# Nanobody design against a Curtobacterium HEPN domain-containing protein

The nanobody covers a mostly helical surface of this Curtobacterium protein, where a helix near the start of the chain lies beside the C-terminal helix.

Target sequence: MYVESTSHADWKAAGANAVLGGIAASDAICGALLGHHHLGEDHAAARRLLDQACAPDTRPGQHFKRLTDEKTHFQYSSSRVTQEKTRTLVTALERLVSTLHDRI

Starting nanobody: QVQLQESGGGLVQPGGSLRLSCTASESMSNVLLVGWYRQISGKERELVARIPMLSGRTDYSDSVKGRFTITRDNTKNTVYLQMNSLKRGDTAVYYCNALELIGSPASKIWGQGTQVTVSS

In silico complex, binder last:
């Protein structure tokens, strides 16, 4: 798996995919539970909608925040990332995916 | 949207082994999670094993841990469940499930199920 590689490029790809997957998972949770999802680039607004959808459980919103806080850093080609940070993002994605599966 | 086909079920004696296959109709590139579930007669469908497609960090229910192994072969669009040391309590219909994101909304896709019967 890319996250367990020793390659920086693999870590960057795994993290970037985790962020994109997490945004898609959040949109799907909101669509299933509220009938709509946040449009646009405002991740704080998207998190608030996810928190609303999953209330009173705020853990999915926390996982979403971990992912979106790192979007720019993992996206730009000149940035450096660590394996540890990449693992954190993949784990956050897995928590969101589990929530999506359970709720739809 | 992918479609799932299970195979490999059958009749086996206690202590025996079976390997279930779940083959997707097309690439699983948009699939985030694949799992095996089972329905024991008279009970609700329950999780057996799952594999998140990005990490590969498999997860198992306590009742099968150490006996069952979920694996994947991306070149064949197939996920396997190797079932060893089978017990009569493992008798159930086994279902494959995929969580697919093709834009929004996501969908859960189920196979038709395959019967596993552990009997003397």
């Amino acid at each position: 798996m890319y996250v367990e590689s020793t390659s920086h490029a693999d870590w960057k790809a795994a993290g970037a995919n985790a962020v994109l997957g997490g945004i898609a998972a959040s949109d799907a949770i909101c669509g299933a539970l509220l009938g709509h999802h946040h449009l646009g680039e405002d991740h704080a607004a998207a998190r608030r909608l996810l928190d609303q959808a999953c209330a009173p459980d705020t853990r999915p919103g926390q996982h979403f925040k971990r992912l979106t806080d790192e979007k720019t850093h993992f996206q730009y080609s000149s940035s450096r990332v660590t394996q540890e940070k990449t693992r954190t993002l993949v784990t956050a994605l897995e928590r969101l995916v589990s929530t999506l599966h359970d709720r739809i | 949207q992918v479609q799932l086909q299970e195979s490999g079920g059958g009749l086996v004696q206690p202590g025996g082994s079976l390997r279930l296959s779940c083959t997707a109709s097309e690439s699983m590139s948009n699939v985030l999670l694949v799992g095996w579930y089972r329905q024991i007669s008279g009970k609700e469908r329950e999780l057996v094993a799952r594999i998140p497609m990005l990490s590969g960090r498999t997860d198992y229910s306590d009742s099968v841990k150490g006996r069952f192994t979920i694996t994947r072969d991306n070149t064949k669009n197939t996920v396997y469940l190797q079932m060893n040391s089978l017990k009569r309590g493992d008798t159930a219909v086994y279902y494959c499930n995929a969580l697919e994101l093709i834009g929004s909304p996501a969908s859960k896709i189920w196979g038709q199920g395959t019967q596993v019967t552990v009997s003397s």

Numbering is sequential along each chain, with no antibody scheme. All structures, and all judgments of whether an edit helps, hurts or preserves binding, are computed rather than measured.

Initially, CDR1 rests against target Val97 and His101, CDR2 gathers around Glu94, and CDR3 reaches Ala24, Leu100, His101 and Ile104. Edits refer to the binder. Each candidate is built from and compared with the baseline, the best design so far.

## 1. Ser55Arg + Leu101Trp

In CDR2, Ser55 hydrogen-bonds to target Glu94, while CDR3's Leu101 lies against target Ala24. Predicted affinity falls far below the baseline. The complex cannot be modelled reliably. Both replacements are bulkier and may crowd the interface, but this candidate cannot separate their effects.

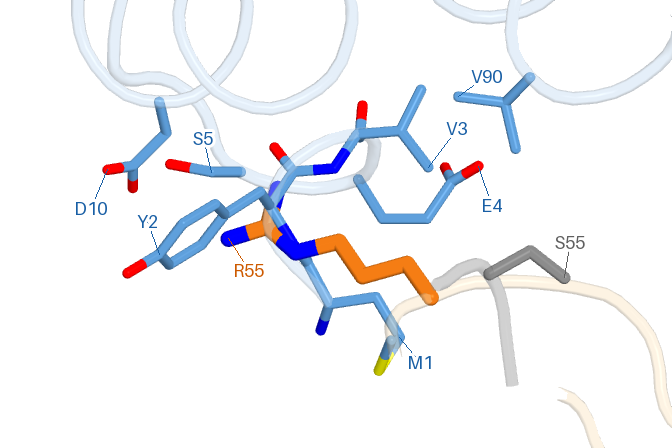
Ser55Arg overlaid on the earlier pose near target Val3, Glu4 and Val90, with the old side chain gray, the new one orange and target residues blue. Throughout, dashed lines are the polar contacts of just the one model drawn; the discussion ignores those that don't recur across predictions.

## 2. Leu54Tyr

Leu54 in CDR2 touches target Asn17. This binder is predicted to bind about as strongly as the baseline. Tyrosine instead meets target Met1, Leu93 and Glu94. Binder Arg50 gains contacts, including a salt bridge to target Asp102, while binder Tyr37, Arg57 and Arg72 lose some. The exchanges apparently cancel, and leucine stays.

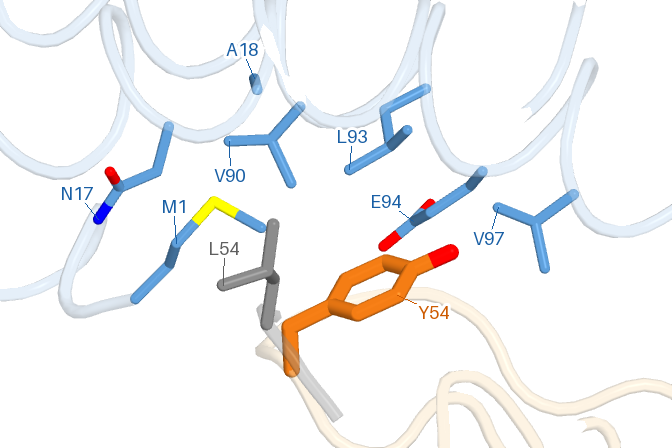
Leu54Tyr with target Met1, Asn17, Leu93 and Glu94.

## 3. Asn97Thr

Asn97 in CDR3 hydrogen-bonds to target His101. The edit leaves predicted affinity essentially unaltered. Threonine only grazes the histidine, but binder Arg50 pairs with target Asp102, and binder Ser104 and Pro105 reach target Asp27. These gains may offset the lost bond. Asparagine stays.

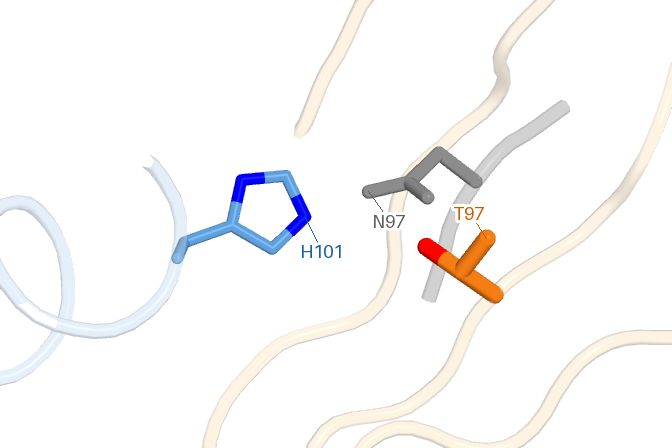
Asn97Thr beside target His101.

## 4. Arg57Ser + Ser107Thr

Arg57 in CDR2 forms salt bridges with target Glu4 and Glu94 and a hydrogen bond with Thr91, but sits near the like-charged Arg87. Ser107 in CDR3 brushes target Ile104. Given these edits, binding is expected to improve, and both enter the baseline.

Ser57 makes no lasting contact, and Thr107 still only brushes Ile104. Binder Arg50 engages target His101 and Asp102, the Leu54 backbone bonds to target Glu94, and binder Leu101 leaves Ala24. Relief of repulsion from Arg87 may outweigh the lost salt bridges, although neither edit is tested alone.

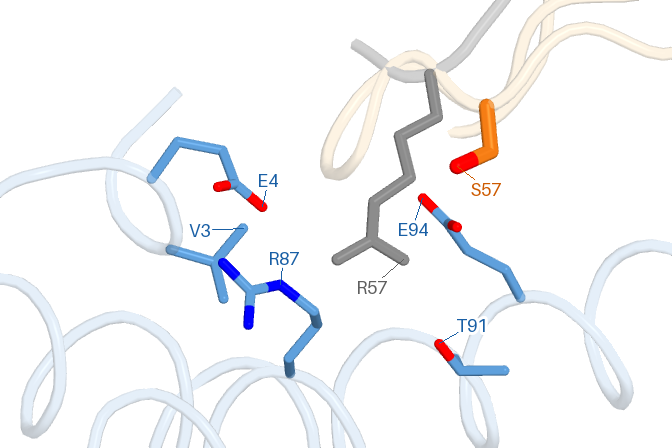
Arg57Ser with target Glu4, Arg87, Thr91 and Glu94.

## 5. Met53Arg + Lys108Asn

Met53 in CDR2 lightly touches target Met1 and Glu94. Lys108 in CDR3 lies along target His101 and Ile104 and hydrogen-bonds to the His101 backbone. This is predicted to be a much worse binder, with no dependable placement on the target. Asparagine may be too short to replace lysine, though Arg53 could also contribute.

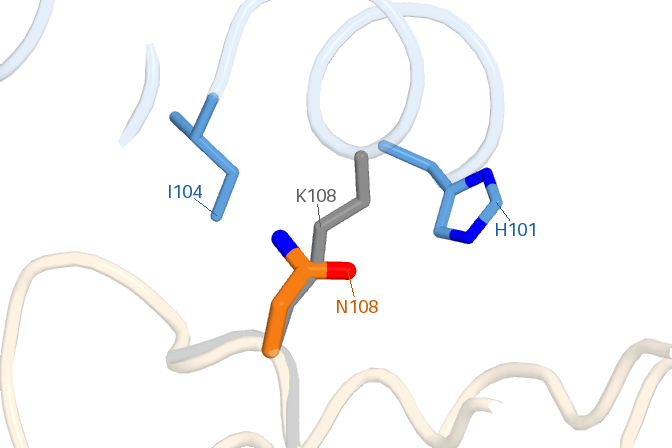
Lys108Asn overlaid on the earlier pose, with target His101 and Ile104.

## 6. Asn97Ser

Binder Asn97 still supplies its hydrogen bond to target His101. With serine here, predicted association is disfavored relative to the baseline, so asparagine stays. Serine has no stable contact, and the Leu54 backbone bond to target Glu94 disappears, although binder Leu101 regains Ala24. Serine and threonine both give up the His101 bond; this candidate seems to get less in return.

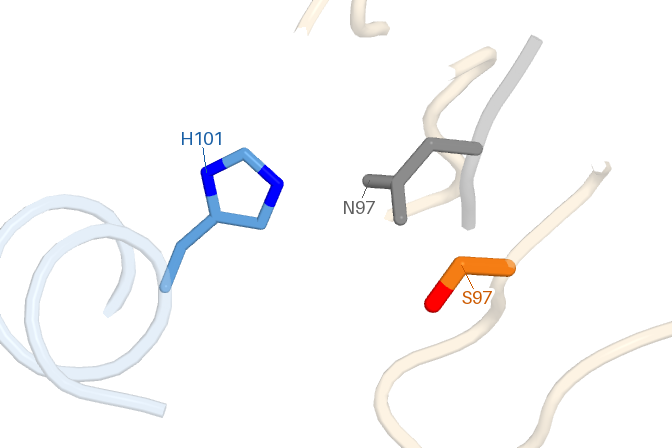
Asn97Ser beside target His101.

## 7. Gly56Glu + Ala106Leu

Gly56 in CDR2 has no regular partner, and Ala106 in CDR3 rests on target Leu100. Predicted affinity declines, and neither edit is kept. Glu56 also finds no partner, whereas Leu106 adds target Ala24, Ala25 and Ala28, and binder Leu101 reaches Gly21. The extra contact does not explain the decline. Either leucine's bulk or the loss of glycine's flexibility could be responsible.

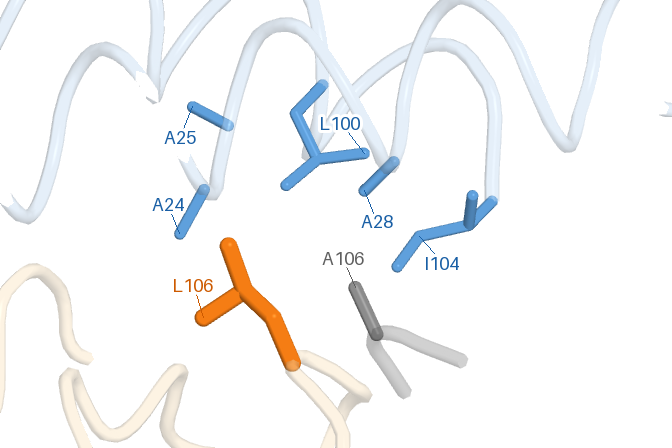
Ala106Leu among target Ala24, Ala25, Ala28 and Leu100.

## 8. Pro105Arg

Pro105 in CDR3 makes no consistent contact with the target. This candidate is predicted to bind far more strongly and becomes the baseline.

Arginine makes no consistent contact either. Nearby, binder Leu101 and Ser104 settle against target Ala24 and Asp27, respectively, while Arg50 loses His101 and Asp102 and the Leu54 backbone loses Glu94. The benefit is probably indirect: removing proline's rigid ring may let CDR3 fit the helical surface better.

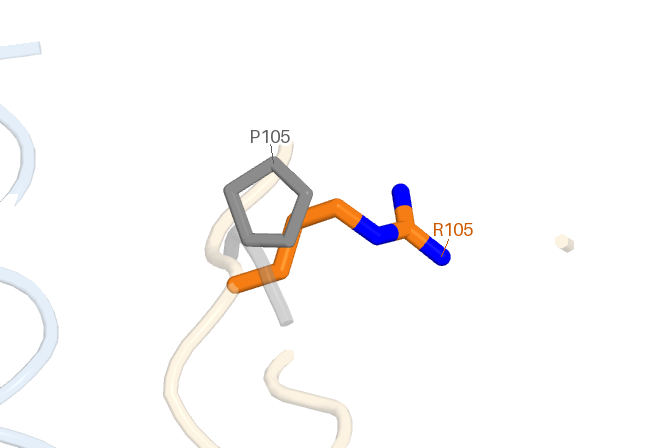
Pro105Arg, with no target residue close enough to draw.

## 9. Lys108Val

Binder Lys108 lies along target His101 and Ile104, hydrogen-bonding to both backbones. The edit sharply decreases predicted affinity, and no trustworthy pose emerges. Valine lacks both the reach and the amino group of lysine. Together with the Asn108 candidate, this suggests that the target's C-terminus needs a long hydrogen-bond donor. Lysine stays.

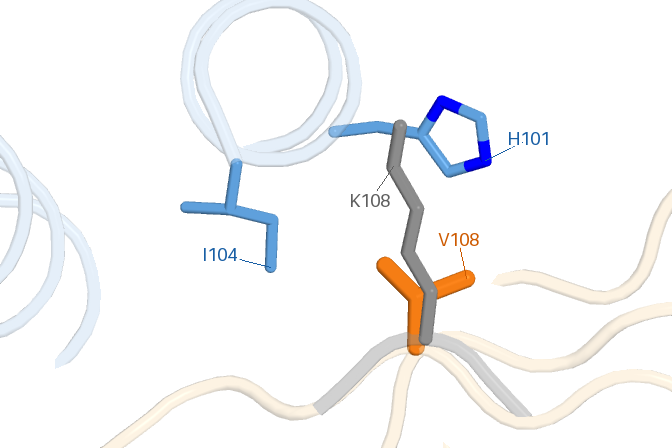
Lys108Val overlaid on the earlier pose, with target His101 and Ile104.

## 10. Leu99Asp

Leu99 in CDR3 sits against target Leu100 and His101. With aspartate, binding is expected to diminish, so leucine stays. The nanobody adopts a different pose, in which Asp99 touches target Val97 and His101 and hydrogen-bonds to the latter. That bond probably cannot repay the cost of putting a charge on a hydrophobic patch and losing Leu100.

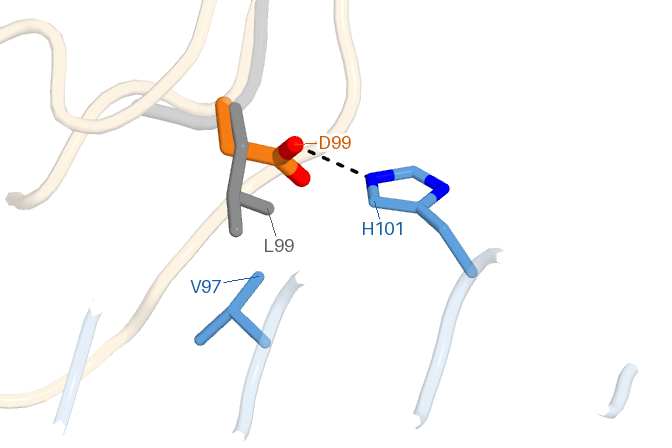
Leu99Asp with target Val97 and His101, the old binder overlaid on the new pose.

## 11. Ala106Ser

Binder Ala106 presses its methyl group against target Leu100. The prediction is for a much worse binder, and alanine stays. Serine keeps the same contact, so contacts alone do not account for the drop. A hydroxyl may be costly to bury here. Read alongside the Leu106 candidate, this hints at a site suited to something both small and nonpolar.

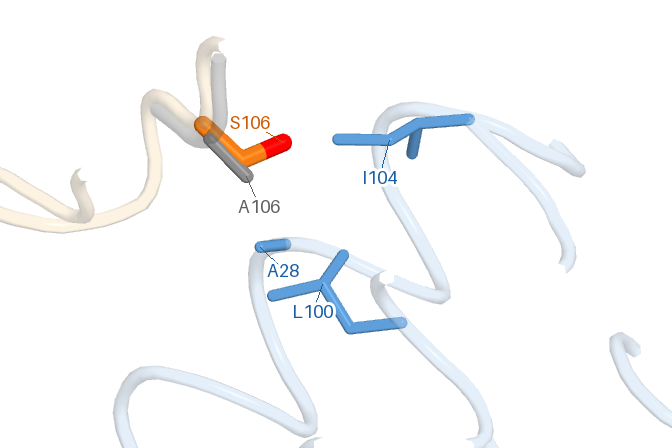
Ala106Ser with target Ala28, Leu100 and Ile104.

## 12. Pro52Lys

Pro52 in CDR2 rests against target Glu94. For the binder carrying lysine, predicted association is on par with the baseline, and the edit is not kept. Lysine touches Glu94 without forming a salt bridge. Binder Leu54 gains target Leu93 and a backbone bond to Glu94, while binder Leu33 loses Val97, apparently an even trade.

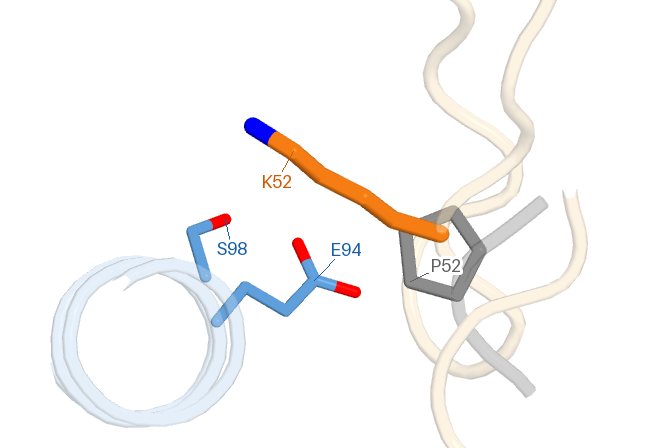
Pro52Lys with target Glu94 and Ser98.

## 13. Leu32Gln

Leu32 in CDR1 contacts target Val97. Predicted affinity improves, and glutamine joins the baseline. It touches the same valine with no other contact changes, leaving the gain unexplained. Possibly the position is partly exposed, so an amide can face water while the rest of the side chain covers Val97.

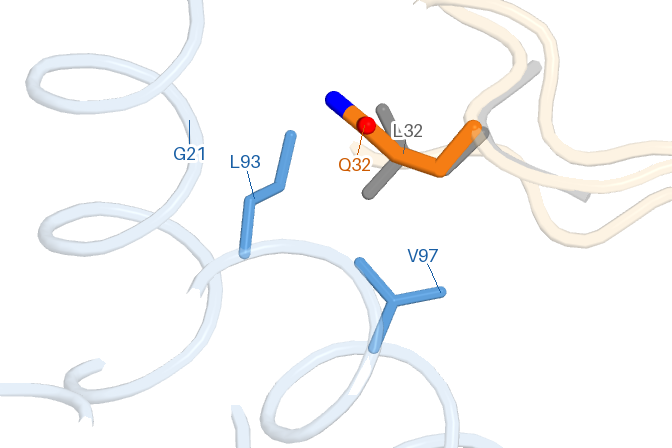
Leu32Gln with target Gly21, Leu93 and Val97.

## 14. Thr107Asp

Binder Thr107 only skims target Ile104. This candidate is expected to bind about as well as the baseline, and threonine stays. Aspartate skims Ile104 too, so the position probably lies far enough toward the edge to tolerate a charge.

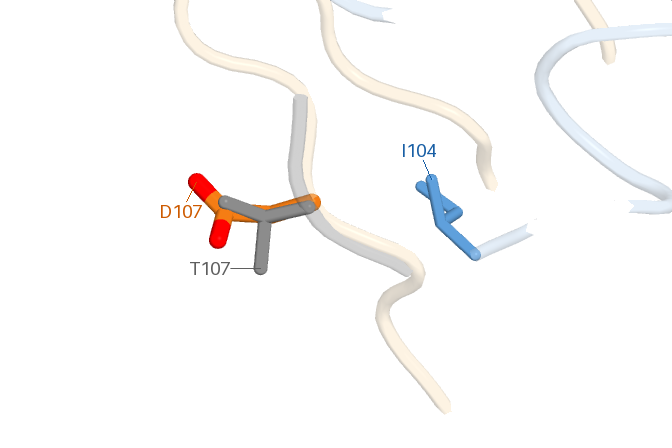
Thr107Asp beside target Ile104.

## 15. Ser55Arg

Binder Ser55 hydrogen-bonds to target Glu94. On its own, this edit greatly decreases predicted affinity, so serine stays. Despite its complementary charge, arginine lies against target Val3 and Val90 rather than pairing with Glu94, and binder Leu54 loses target Ala18. It seems too long for serine's close-range bond. This edit could have sufficed to sink candidate 1, leaving the effect of Leu101Trp unknown.

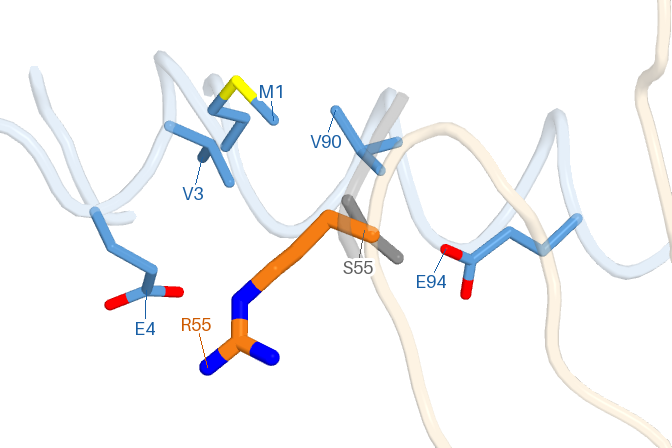
Ser55Arg with target Val3, Val90 and Glu94.

## 16. Pro52Phe

Binder Pro52 lies against target Glu94. Given phenylalanine, binding is expected to improve, and the edit is kept. The ring spans target Glu94 and Val97. Binder Leu54 reaches target Leu93, while binder Arg50 and Ser57 hydrogen-bond to target Ser98 and Glu94, respectively. Since lysine brought no gain, the benefit likely comes from aromatic coverage of Val97 rather than simply from removing proline.

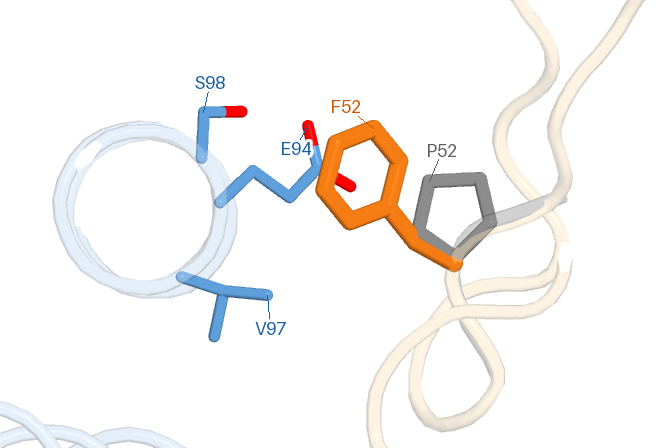
Pro52Phe with target Glu94, Val97 and Ser98.

## The resulting design

The best design is candidate 16, carrying Leu32Gln + Pro52Phe + Arg57Ser + Pro105Arg + Ser107Thr. It is predicted to bind far better than the starting nanobody, and its interface is modelled with confidence.

Final nanobody: QVQLQESGGGLVQPGGSLRLSCTASESMSNVQLVGWYRQISGKERELVARIFMLSGSTDYSDSVKGRFTITRDNTKNTVYLQMNSLKRGDTAVYYCNALELIGSRATKIWGQGTQVTVSS

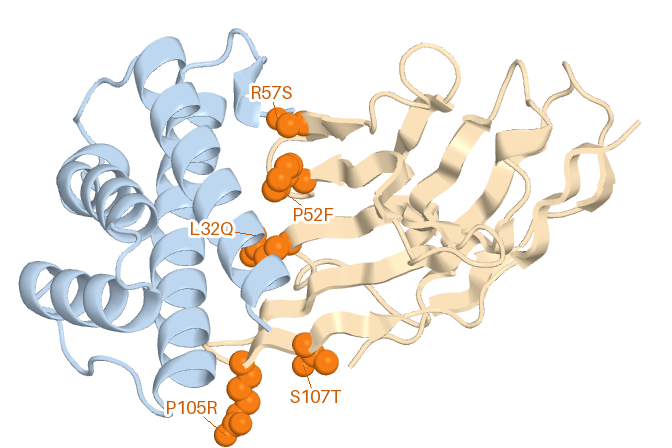
The whole final complex, with the target pale blue, the binder pale orange and side chains that differ from the start as orange spheres.

## What the target wants

The predictions favor a binder that covers target Val97, Leu100 and His101 and places hydrogen bonds at both ends of this patch. Binder Gln32, Leu33 and Phe52 cover Val97. Leu100 suits nonpolar partners: binder Leu99, Leu101 and a small Ala106.

At one end, target Glu94 takes hydrogen bonds from short serines at binder positions 55 and 57. At the other, binder Asn97 bonds to His101, and the long Lys108 holds the backbone of His101 and Ile104. Behind these contacts, CDR3 fares much better with arginine than proline at 105, while position 107 appears tolerant.

The predictions argue against arginine at binder position 55, serine at 97 or 106, aspartate at 99 and shortening Lys108. Extra contacts or complementary charges alone do not reliably improve predicted binding.